Target, a HotDog ACOT-type domain-containing protein: MSAPEIGMEVRHSRYVPYSHAHYAGNLVDGAYSLAAFGDVATEMCIRTDGDEGLFASYSDVQFKAPVRAGDCIEIIARLVRAGTRSREMEFEVRVIARGNPERSESAADLLDPPIVATTARGVVVVP

Starting design, a 72-residue minibinder: SNNSNEIKKFKFEKDGAEYHVSVLRQKGLVTVVVEIFDKKEGKMTSMVGSAPDKKGKTFKFKKDKYEVEVTV

Co-folded model of the target and the binder:
């Protein structure tokens, strides 16, 4: 357990399974990304406070680009403010690889730079 | 982990548009994501709201030509 330090990051990586596709083009619900932000926020609060925390708010949620089934993504939380019982974070989903069926059915490309798909700001409360 | 990190989804069609409503509950917070796909123009409209997790909360969304109310 470590004290909160502004600028700390928690990062998860996932392959987005095809079972999450809900639209044409294998698009995934925007809520999928918000759920993933909850996970990185939980780990952040465990690291800073030894507690999973209680999610208090989202603000400034931006869906900038689609997330698709078959994407490899990074989900990032960065601590930007810490009060006595609050931990404020910026969140981001980046697409780092994506399928390329024009090259072959199973082909995929690494994306450099990654595509920033979803961003948000959130606050979690700790005891 | 957040014990209420489950997403409930509702889908319906109206006037050539596909409505997807997702309700995400994350320990103490309810978030509603409304995604509307216009089949004719191939255009997606997205709206998001959140509030303390209390039953009977109604979210009112208004964007472009769309108005949607969601009670959770």
């Amino acid at each position: 357990m470590s004290a909160p330090e502004i600028g700390m990051e928690v990062r998860h990586s996932r392959y987005v399974p095809y079972s999450h596709a809900h639209y044409a083009g294998n698009l995934v619900d925007g809520a999928y990304s918000l759920a993933a932000f909850g996970d990185v926020a939980t780990e952040m609060c465990i690291r800073t406070d030894g507690d999973e925390g209680l999610f208090a708010s989202y603000s400034d949620v931006q869906f900038k680009a689609p997330v698709r089934a078959g994407d490899c993504i990074e989900i990032i939380a960065r601590l930007v403010r810490a009060g006595t019982r609050s931990r404020e974070m910026e969140f981001e989903v980046r697409v780092i690889a994506r399928g390329n069926p024009e090259r072959s059915e199973s082909a995929a490309d690494l994306l450099d730079p990654p595509i920033v798909a979803t961003t948000a700001r959130g606050v979690v409360v700790v005891p | 982990s957040n014990n209420s990190n489950e997403i409930k989804k509702f889908k319906f069609e109206k006037d050539g548009a596909e409505y997807h409503v997702s309700v995400l509950r994350q320990k103490g917070l309810v978030t509603v994501v409304v995604e509307i796909f216009d089949k004719k123009e191939g255009k997606m409209t997205s709206m998001v709201g959140s509030a303390p997790d209390k039953k009977g909360k109604t979210f009112k969304f208004k964007k472009d030509k769309y108005e949607v109310e969601v009670t959770v």

The target site includes a helical stretch bearing Ala31, Leu34, Ala35 and Asp39, a strand running from Leu54 to Tyr58, and loops that supply His22, Tyr23, Asp29, Glu52, Val61 and Phe63. Its middle is largely nonpolar, with acidic and aromatic side chains around it. The binder covers it with four strands and adjoining loops.

Every structure and binding outcome described here is computed, not measured. Each candidate makes substitutions in the current lead, the best binder design so far.

## Candidate 1: K9Y and H20L

Binder Lys9, on strand 1, hydrogen-bonds to target His22 and forms a salt bridge with target Asp29. Binder His20, on strand 2, rests against target Tyr23. Is the K9Y/H20L variant predicted to bind worse than the starting design?

Result: No, it is predicted to bind better, and it becomes the current lead. Binder Tyr9 lies against target His22 and Asp29, hydrogen-bonding to the latter, while binder Leu20 touches target His22 and Tyr23. Fuller coverage of this loop may explain the gain, though the two effects cannot be separated here.

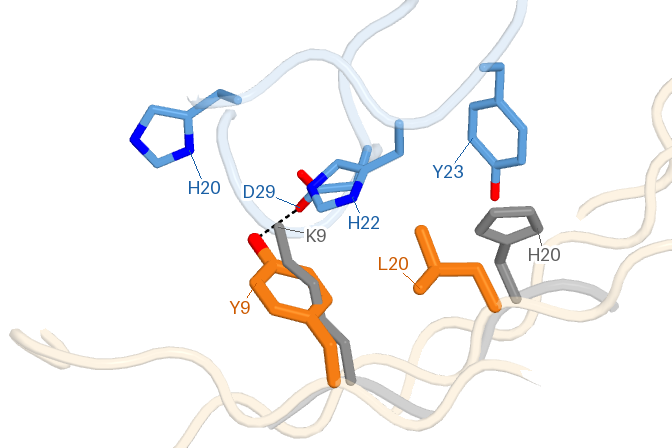
K9Y and H20L, with old side chains in gray, new ones in orange, and target His20, His22, Tyr23 and Asp29 in blue. Only one of the repeated predictions is pictured each time, with dashes for its possible hydrogen bonds; some don't hold up in repeat predictions, and the text doesn't count them.

## Candidate 2: G28F and S50V

Binder Gly28, in a loop, grazes target Leu54 and Phe55, and binder Ser50, on strand 4, grazes target Tyr58. How do G28F and S50V affect the predicted favorability of binding?

Result: It goes down. Binder Phe28 meets target Leu54, but the valine adds no contact, and binder Asn2 leaves target Gly38 and Thr42. The loop may need glycine's flexibility.

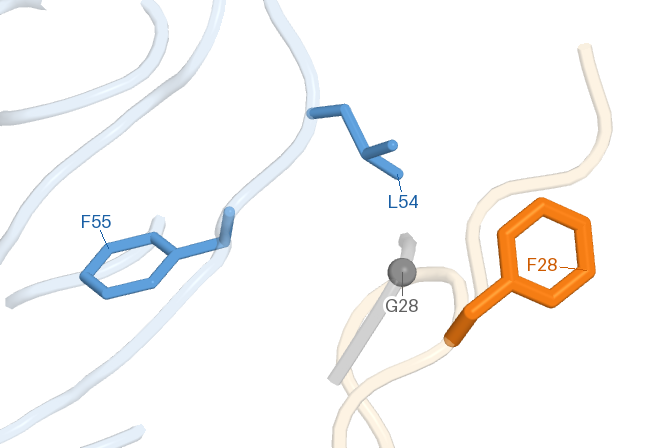
G28F beside target Leu54 and Phe55.

## Candidate 3: N3I and L20E

Binder Asn3, in the N-terminal loop, hydrogen-bonds to target Asp39, while binder Leu20 covers target His22 and Tyr23. Suppose N3I and L20E are introduced: what happens to binding?

Result: Predicted binding decreases sharply. Binder Ile3 finds no lasting contact. Binder Glu20 hydrogen-bonds to both target rings but sits near target Asp29, so charge repulsion may outweigh the new bonds.

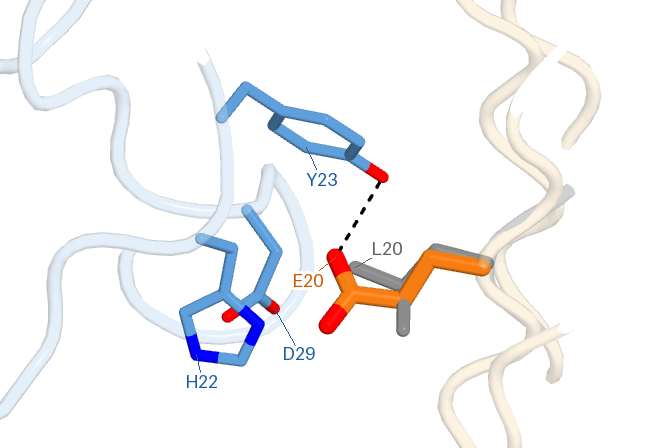
L20E with target His22, Tyr23 and Asp29.

## Candidate 4: E18R and E35K

Binder Glu18, on strand 2, hardly reaches target Tyr23. Binder Glu35, on strand 3, touches target Asp29 and hydrogen-bonds to the backbone of target Gly30. Is the E18R/E35K variant predicted to bind worse than the current lead?

Result: Yes, far worse. Binder Arg18 leans on target Tyr23, and binder Lys35 still touches target Asp29 but forms no salt bridge. The backbone bond disappears, a plausible cost, since lysine's side chain cannot accept a hydrogen bond.

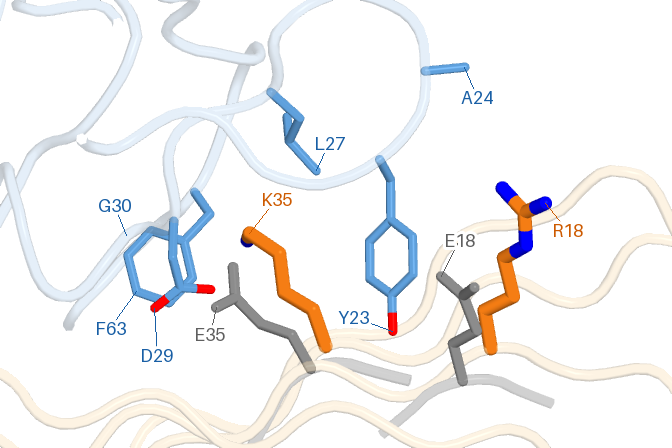
E35K and E18R near target Tyr23, Asp29, Gly30 and Phe63.

## Candidate 5: K27I and V33F

Binder Lys27, in a loop, forms a salt bridge with target Glu52, touches target Leu54 and pairs backbones with target Phe55. Binder Val33, on strand 3, meets target Ala31 and Phe63. How do K27I and V33F affect the computed favorability of binding?

Result: It falls steeply. Binder Phe33 adds contacts with target Gly30 and Leu34, but binder Ile27 keeps only target Leu54. Lost polar bonds or crowding by the ring could be responsible.

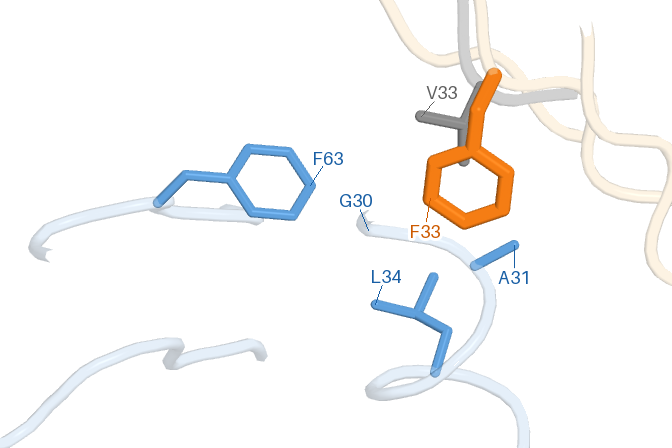
V33F among target Gly30, Ala31, Leu34 and Phe63.

## Candidate 6: Y9I

Binder Tyr9 lies against target His22 and hydrogen-bonds to target Asp29. What happens to binding if Y9I is introduced?

Result: Predicted binding decreases. Isoleucine touches both target residues but cannot make the hydrogen bond, suggesting that nonpolar contact alone serves this polar loop less well.

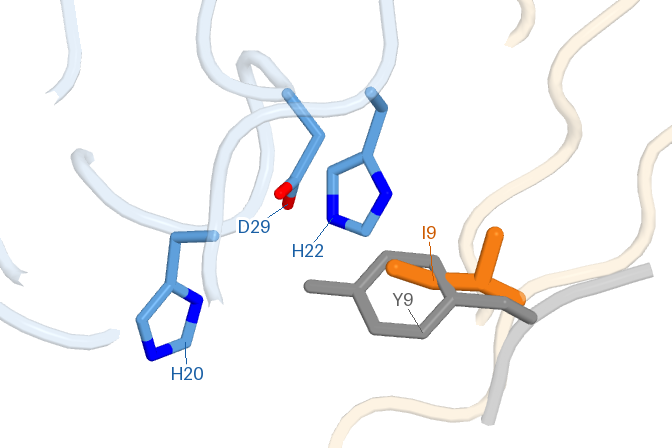
Y9I with target His20, His22 and Asp29.

## Candidate 7: Y9K and K11T

On strand 1, binder Tyr9 bonds to target Asp29, and binder Lys11 to the backbone of target His22. Is the Y9K/K11T variant expected to bind worse than the current lead?

Result: Yes, worse. Binder Lys9 regains its salt bridge with target Asp29, but binder Thr11 only brushes target His22. The charge pair probably does not compensate for the looser coverage of that histidine.

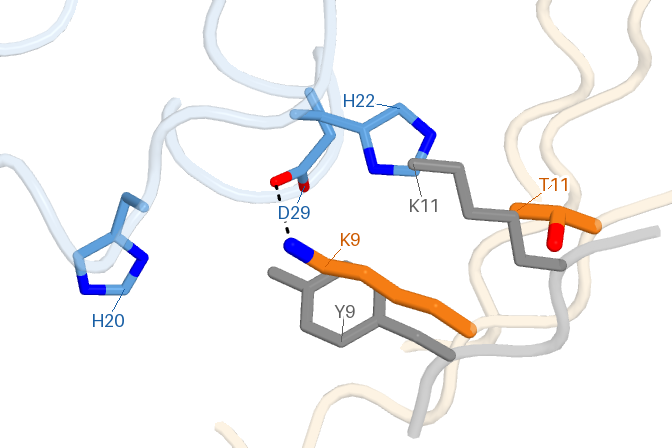
Y9K and K11T near target His20, His22 and Asp29.

## Candidate 8: L24F and V48S

Binder Leu24, on strand 2, sits on target Leu34 and Ala35, and binder Val48, on strand 4, on target Val61 and Phe63. How do L24F and V48S affect the modelled favorability of binding?

Result: It goes down. Binder Phe24 also reaches target Ala31, but the small, polar serine scarcely meets valine's former partners. Binder Gln26 and Lys27 lose bonds to the target backbone, so both poorer nonpolar packing and a local shift may contribute.

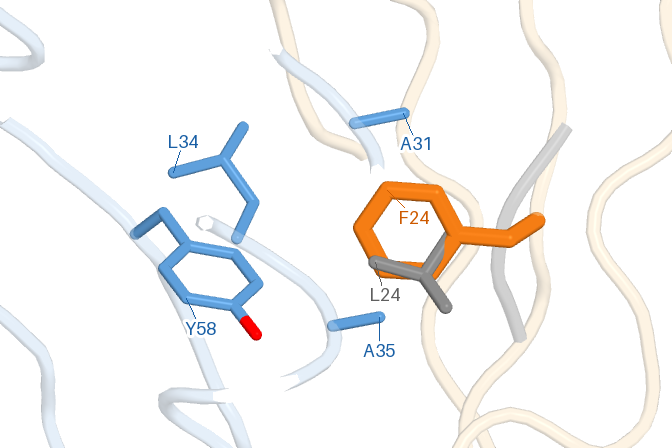
L24F among target Ala31, Leu34, Ala35 and Tyr58.

## Candidate 9: G28Y and L29F

Binder Gly28 skims target Leu54 and Phe55, while binder Leu29, on strand 3, lies along target Phe55 through Tyr58. Suppose G28Y and L29F go in: what happens to binding?

Result: Predicted binding decreases. Binder Tyr28 meets target Leu54, but binder Phe29 retains only target Ala56 and Ser57. A flat ring may fit this strand less well than leucine, although losing glycine could also matter.

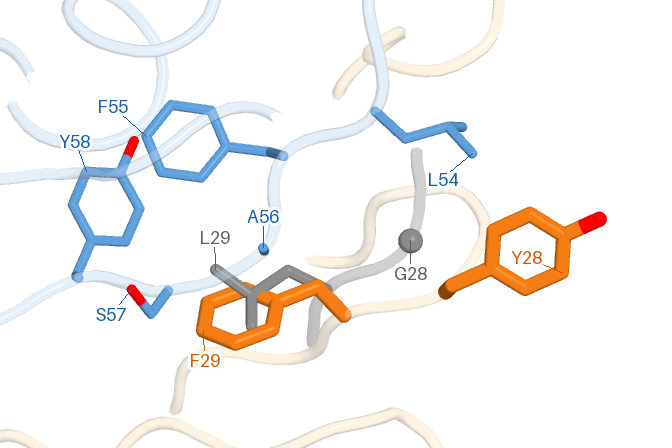
L29F and G28Y along target Leu54 through Tyr58.

## Candidate 10: E35Q

Binder Glu35 touches target Asp29 and bonds to the backbone of target Gly30. Is the E35Q variant predicted to bind worse than the current lead?

Result: Yes, worse. Glutamine keeps the bond but loses contact with target Asp29, and binder Lys27 loses its backbone pairing with target Phe55. A carboxylate may be the better hydrogen-bond acceptor here, despite the acidic neighbor.

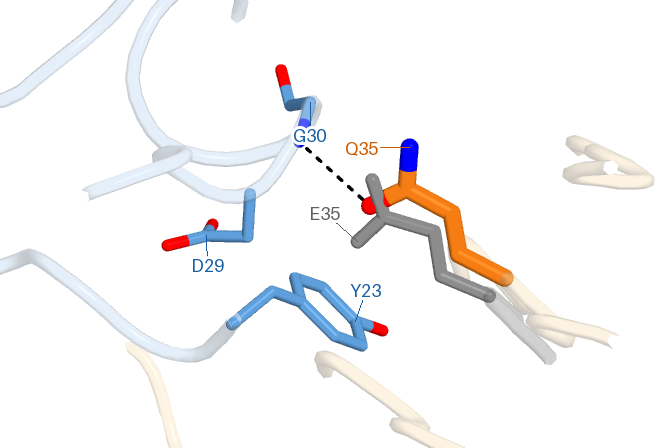
E35Q with target Tyr23, Asp29 and Gly30.

## Candidate 11: K11H and L29P

Binder Lys11 bonds to the backbone of target His22, and binder Leu29 spans target Phe55 through Tyr58. How do K11H and L29P affect the predicted favorability of binding?

Result: It drops greatly. Binder His11 makes no stable contact, and binder Pro29 reaches only target Phe55 and Ala56. Nearby, binder Gln26 and Lys27 lose bonds to the target backbone, perhaps because proline distorts the strand.

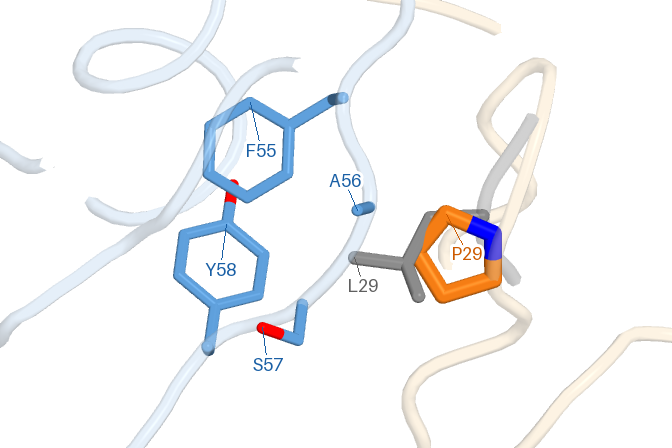
L29P beside target Phe55 through Tyr58.

## Candidate 12: S50P

Binder Ser50 makes only glancing contact with target Tyr58. What happens to binding with S50P?

Result: Modelled binding decreases. Proline settles against target Tyr58, while binder Ser1 and Asn2 lose contacts. Lacking a backbone NH, proline may disturb strand 4 more than the added packing is worth.

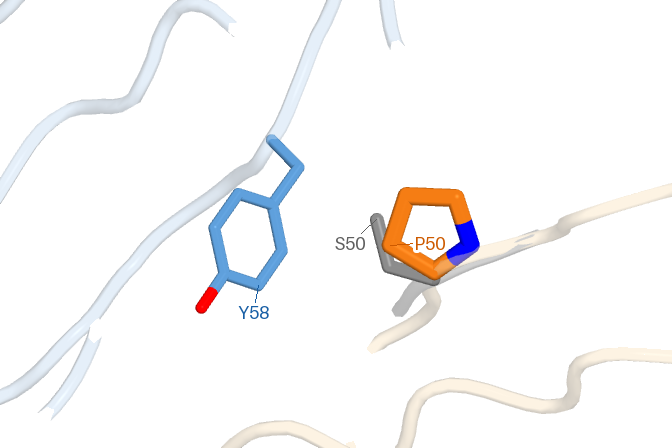
S50P next to target Tyr58.

## Candidate 13: K11Y and L24M

Binder Lys11 reaches the backbone of target His22, and binder Leu24 covers target Leu34 and Ala35. Is the K11Y/L24M variant expected to bind worse than the current lead?

Result: Yes, worse. Binder Met24 keeps leucine's partners and adds target Tyr58, but binder Tyr11 has no consistent partner. The lost backbone bond is a possible cause, as in the other changes to binder Lys11.

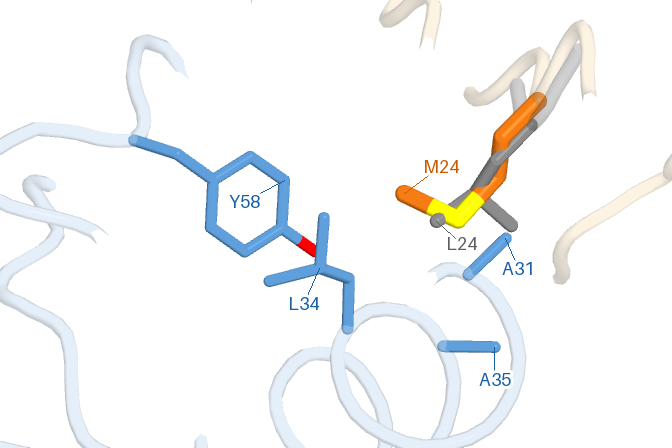
L24M among target Ala31, Leu34, Ala35 and Tyr58.

## Candidate 14: L29D

Binder Leu29 provides nonpolar cover for target Phe55 through Tyr58. How does L29D affect the computed favorability of binding?

Result: It goes down. The new aspartate touches only target Phe55, although binder Ser50 gains a bond to the backbone of target Tyr58. A short, charged side chain probably covers this surface poorly and is costly to bury.

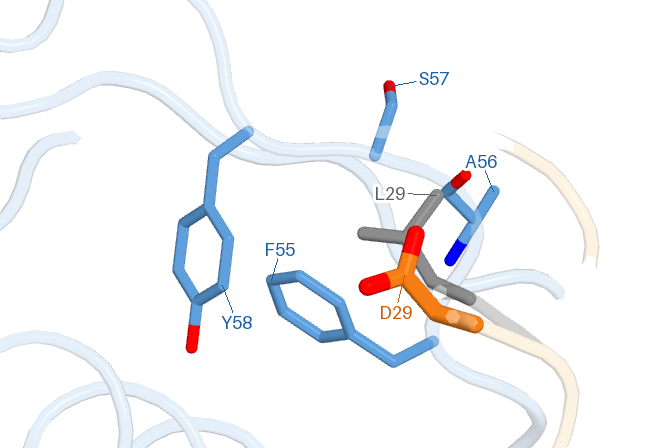
L29D beside target Phe55 through Tyr58.

## Candidate 15: N5A

Binder Asn5, in the N-terminal loop, has no persistent target contact in the current lead. Suppose N5A is introduced: what happens to binding?

Result: Predicted binding increases, and this candidate becomes the current lead. Alanine only brushes target Ala35, but the loop rearranges. Binder Asn2 trades target Gly38 and Thr42 for Leu54, and binder Asn3 bonds to target Thr42. Shedding an unpaired polar group may help, though the contacts give no clear explanation.

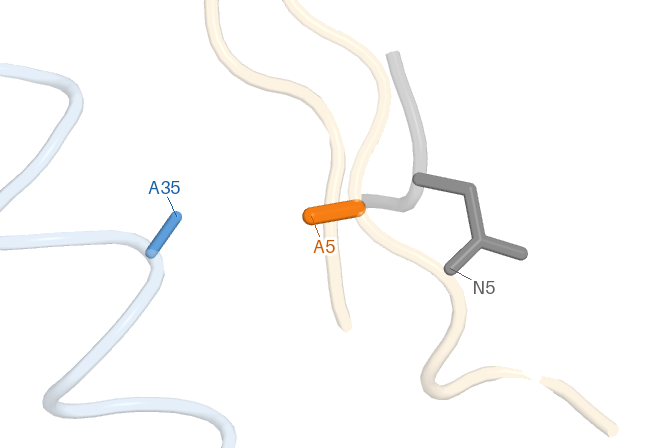
N5A next to target Ala35.

## Candidate 16: Y19F and Q26R

On strand 2, binder Tyr19 has no steady target partner. Binder Gln26 now touches target Ala35 and Gly38, hydrogen-bonding to the former's backbone and to target Asp39. Is the Y19F/Q26R variant predicted to bind worse than the current lead?

Result: No, better, and both substitutions are carried forward. Binder Arg26 keeps the backbone bond and forms a salt bridge with target Asp39, while binder Phe19 remains unengaged. The charge pairing plausibly helps, but neither substitution is tested alone.

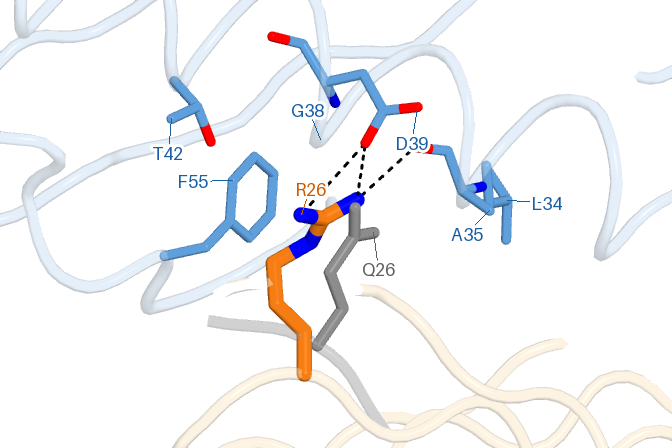
Q26R near target Ala35, Gly38, Asp39 and Thr42.

## Candidate 17: L29A and S50I

Binder Leu29 rests on target Phe55, Ala56 and Tyr58, and binder Ser50 just reaches that tyrosine. How do L29A and S50I affect the modelled favorability of binding?

Result: It falls sharply. Binder Ile50 gains contact with target Ser57 and Tyr58, but binder Ala29 merely skims target Phe55 and Ala56. The new packing apparently cannot replace leucine's.

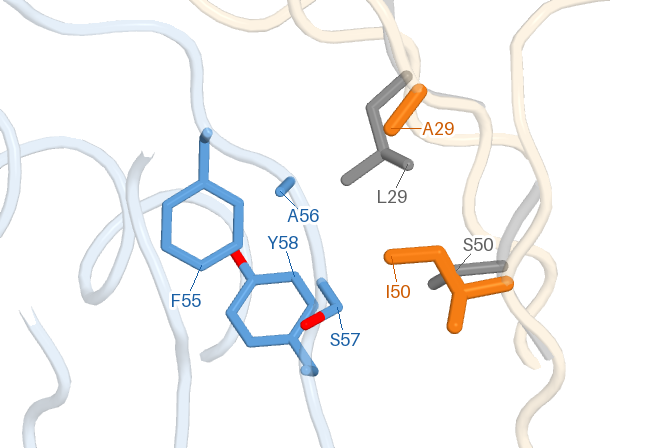
L29A and S50I along target Phe55 through Tyr58.

## Candidate 18: A5E and K27R

Binder Ala5 now sits against target Ala35, and binder Lys27 against target Leu54. What happens to binding with A5E and K27R?

Result: Predicted binding decreases greatly. Arginine preserves the contact with target Leu54, while glutamate hardly meets target Ala35. An acid may be unwelcome near the helix bearing target Asp39, but the contacts do not explain so large a loss.

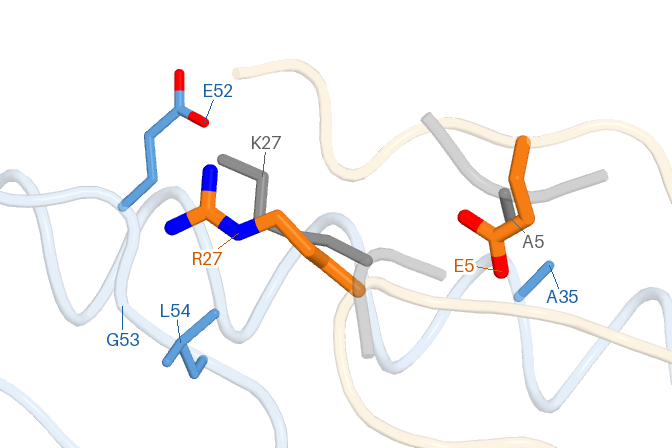
K27R and A5E with target Ala35, Glu52, Gly53 and Leu54.

## Candidate 19: E35V and S46Y

Binder Glu35 touches target Asp29 and bonds to the backbone of target Gly30. Binder Ser46, on strand 4, meets target Phe63. Is the E35V/S46Y variant predicted to bind worse than the current lead?

Result: Yes, far worse. Binder Val35 engages target Tyr23 instead, through packing and a backbone bond, and binder Tyr46 adds no partner. Losing the bond to target Gly30 may contribute, as may losing one between binder Tyr9 and target His20.

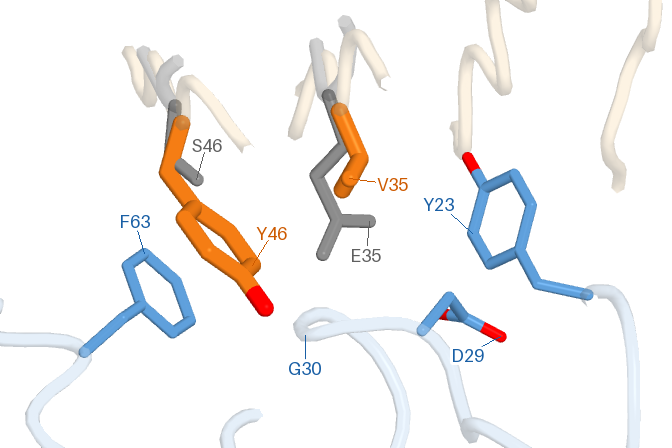
E35V and S46Y near target Tyr23, Asp29, Gly30 and Phe63.

## The final design

The best design is candidate 16, which carries N5A, K9Y, Y19F, H20L and Q26R. It is predicted to bind far better than the starting design, and its interface is modelled with confidence.

Final sequence: SNNSAEIKYFKFEKDGAEFLVSVLRRKGLVTVVVEIFDKKEGKMTSMVGSAPDKKGKTFKFKKDKYEVEVTV

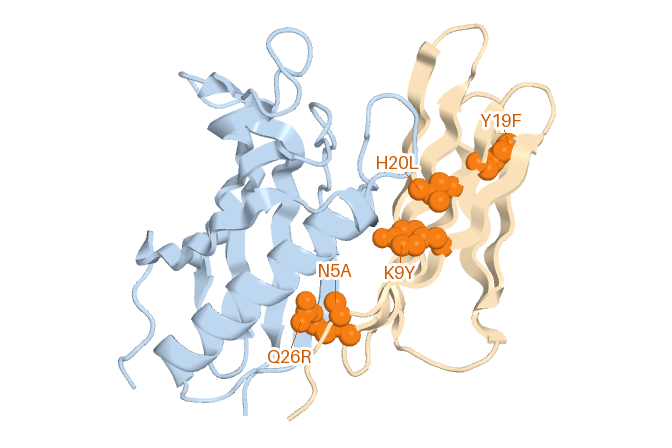
The whole final complex, with the target in pale blue, the binder in pale orange and side chains that differ from the start as orange spheres.

## What this target wants

The predictions favor medium-sized nonpolar side chains at the center of the interface. Binder Leu29 covers target Phe55, Ala56 and Tyr58, and every candidate replacing it fares worse. Binder Ile7, Leu24, Val33 and Val48 cover the target helix and the patch at target Val61 and Phe63.

Around that center, they favor specific polar partners: binder Tyr9 for target His20 and Asp29, binder Lys11 for the backbone of target His22, binder Glu35 for the backbone of target Gly30, and binder Arg26 for target Asp39. Leucine suits binder position 20, against target His22 and Tyr23, and a small alanine suits position 5. Single substitutions support the choices at binder positions 5, 9, 29 and 35, while the others rest on paired changes or contacts alone.

The predictions argue against prolines in the contacting strands, acids at binder positions 5, 20 and 29, and bulky rings in place of binder Gly28 or the central aliphatic residues, though much of this evidence also comes from pairs. Extra contact alone is a poor guide, especially when it comes at the expense of existing packing or a hydrogen bond to the target backbone.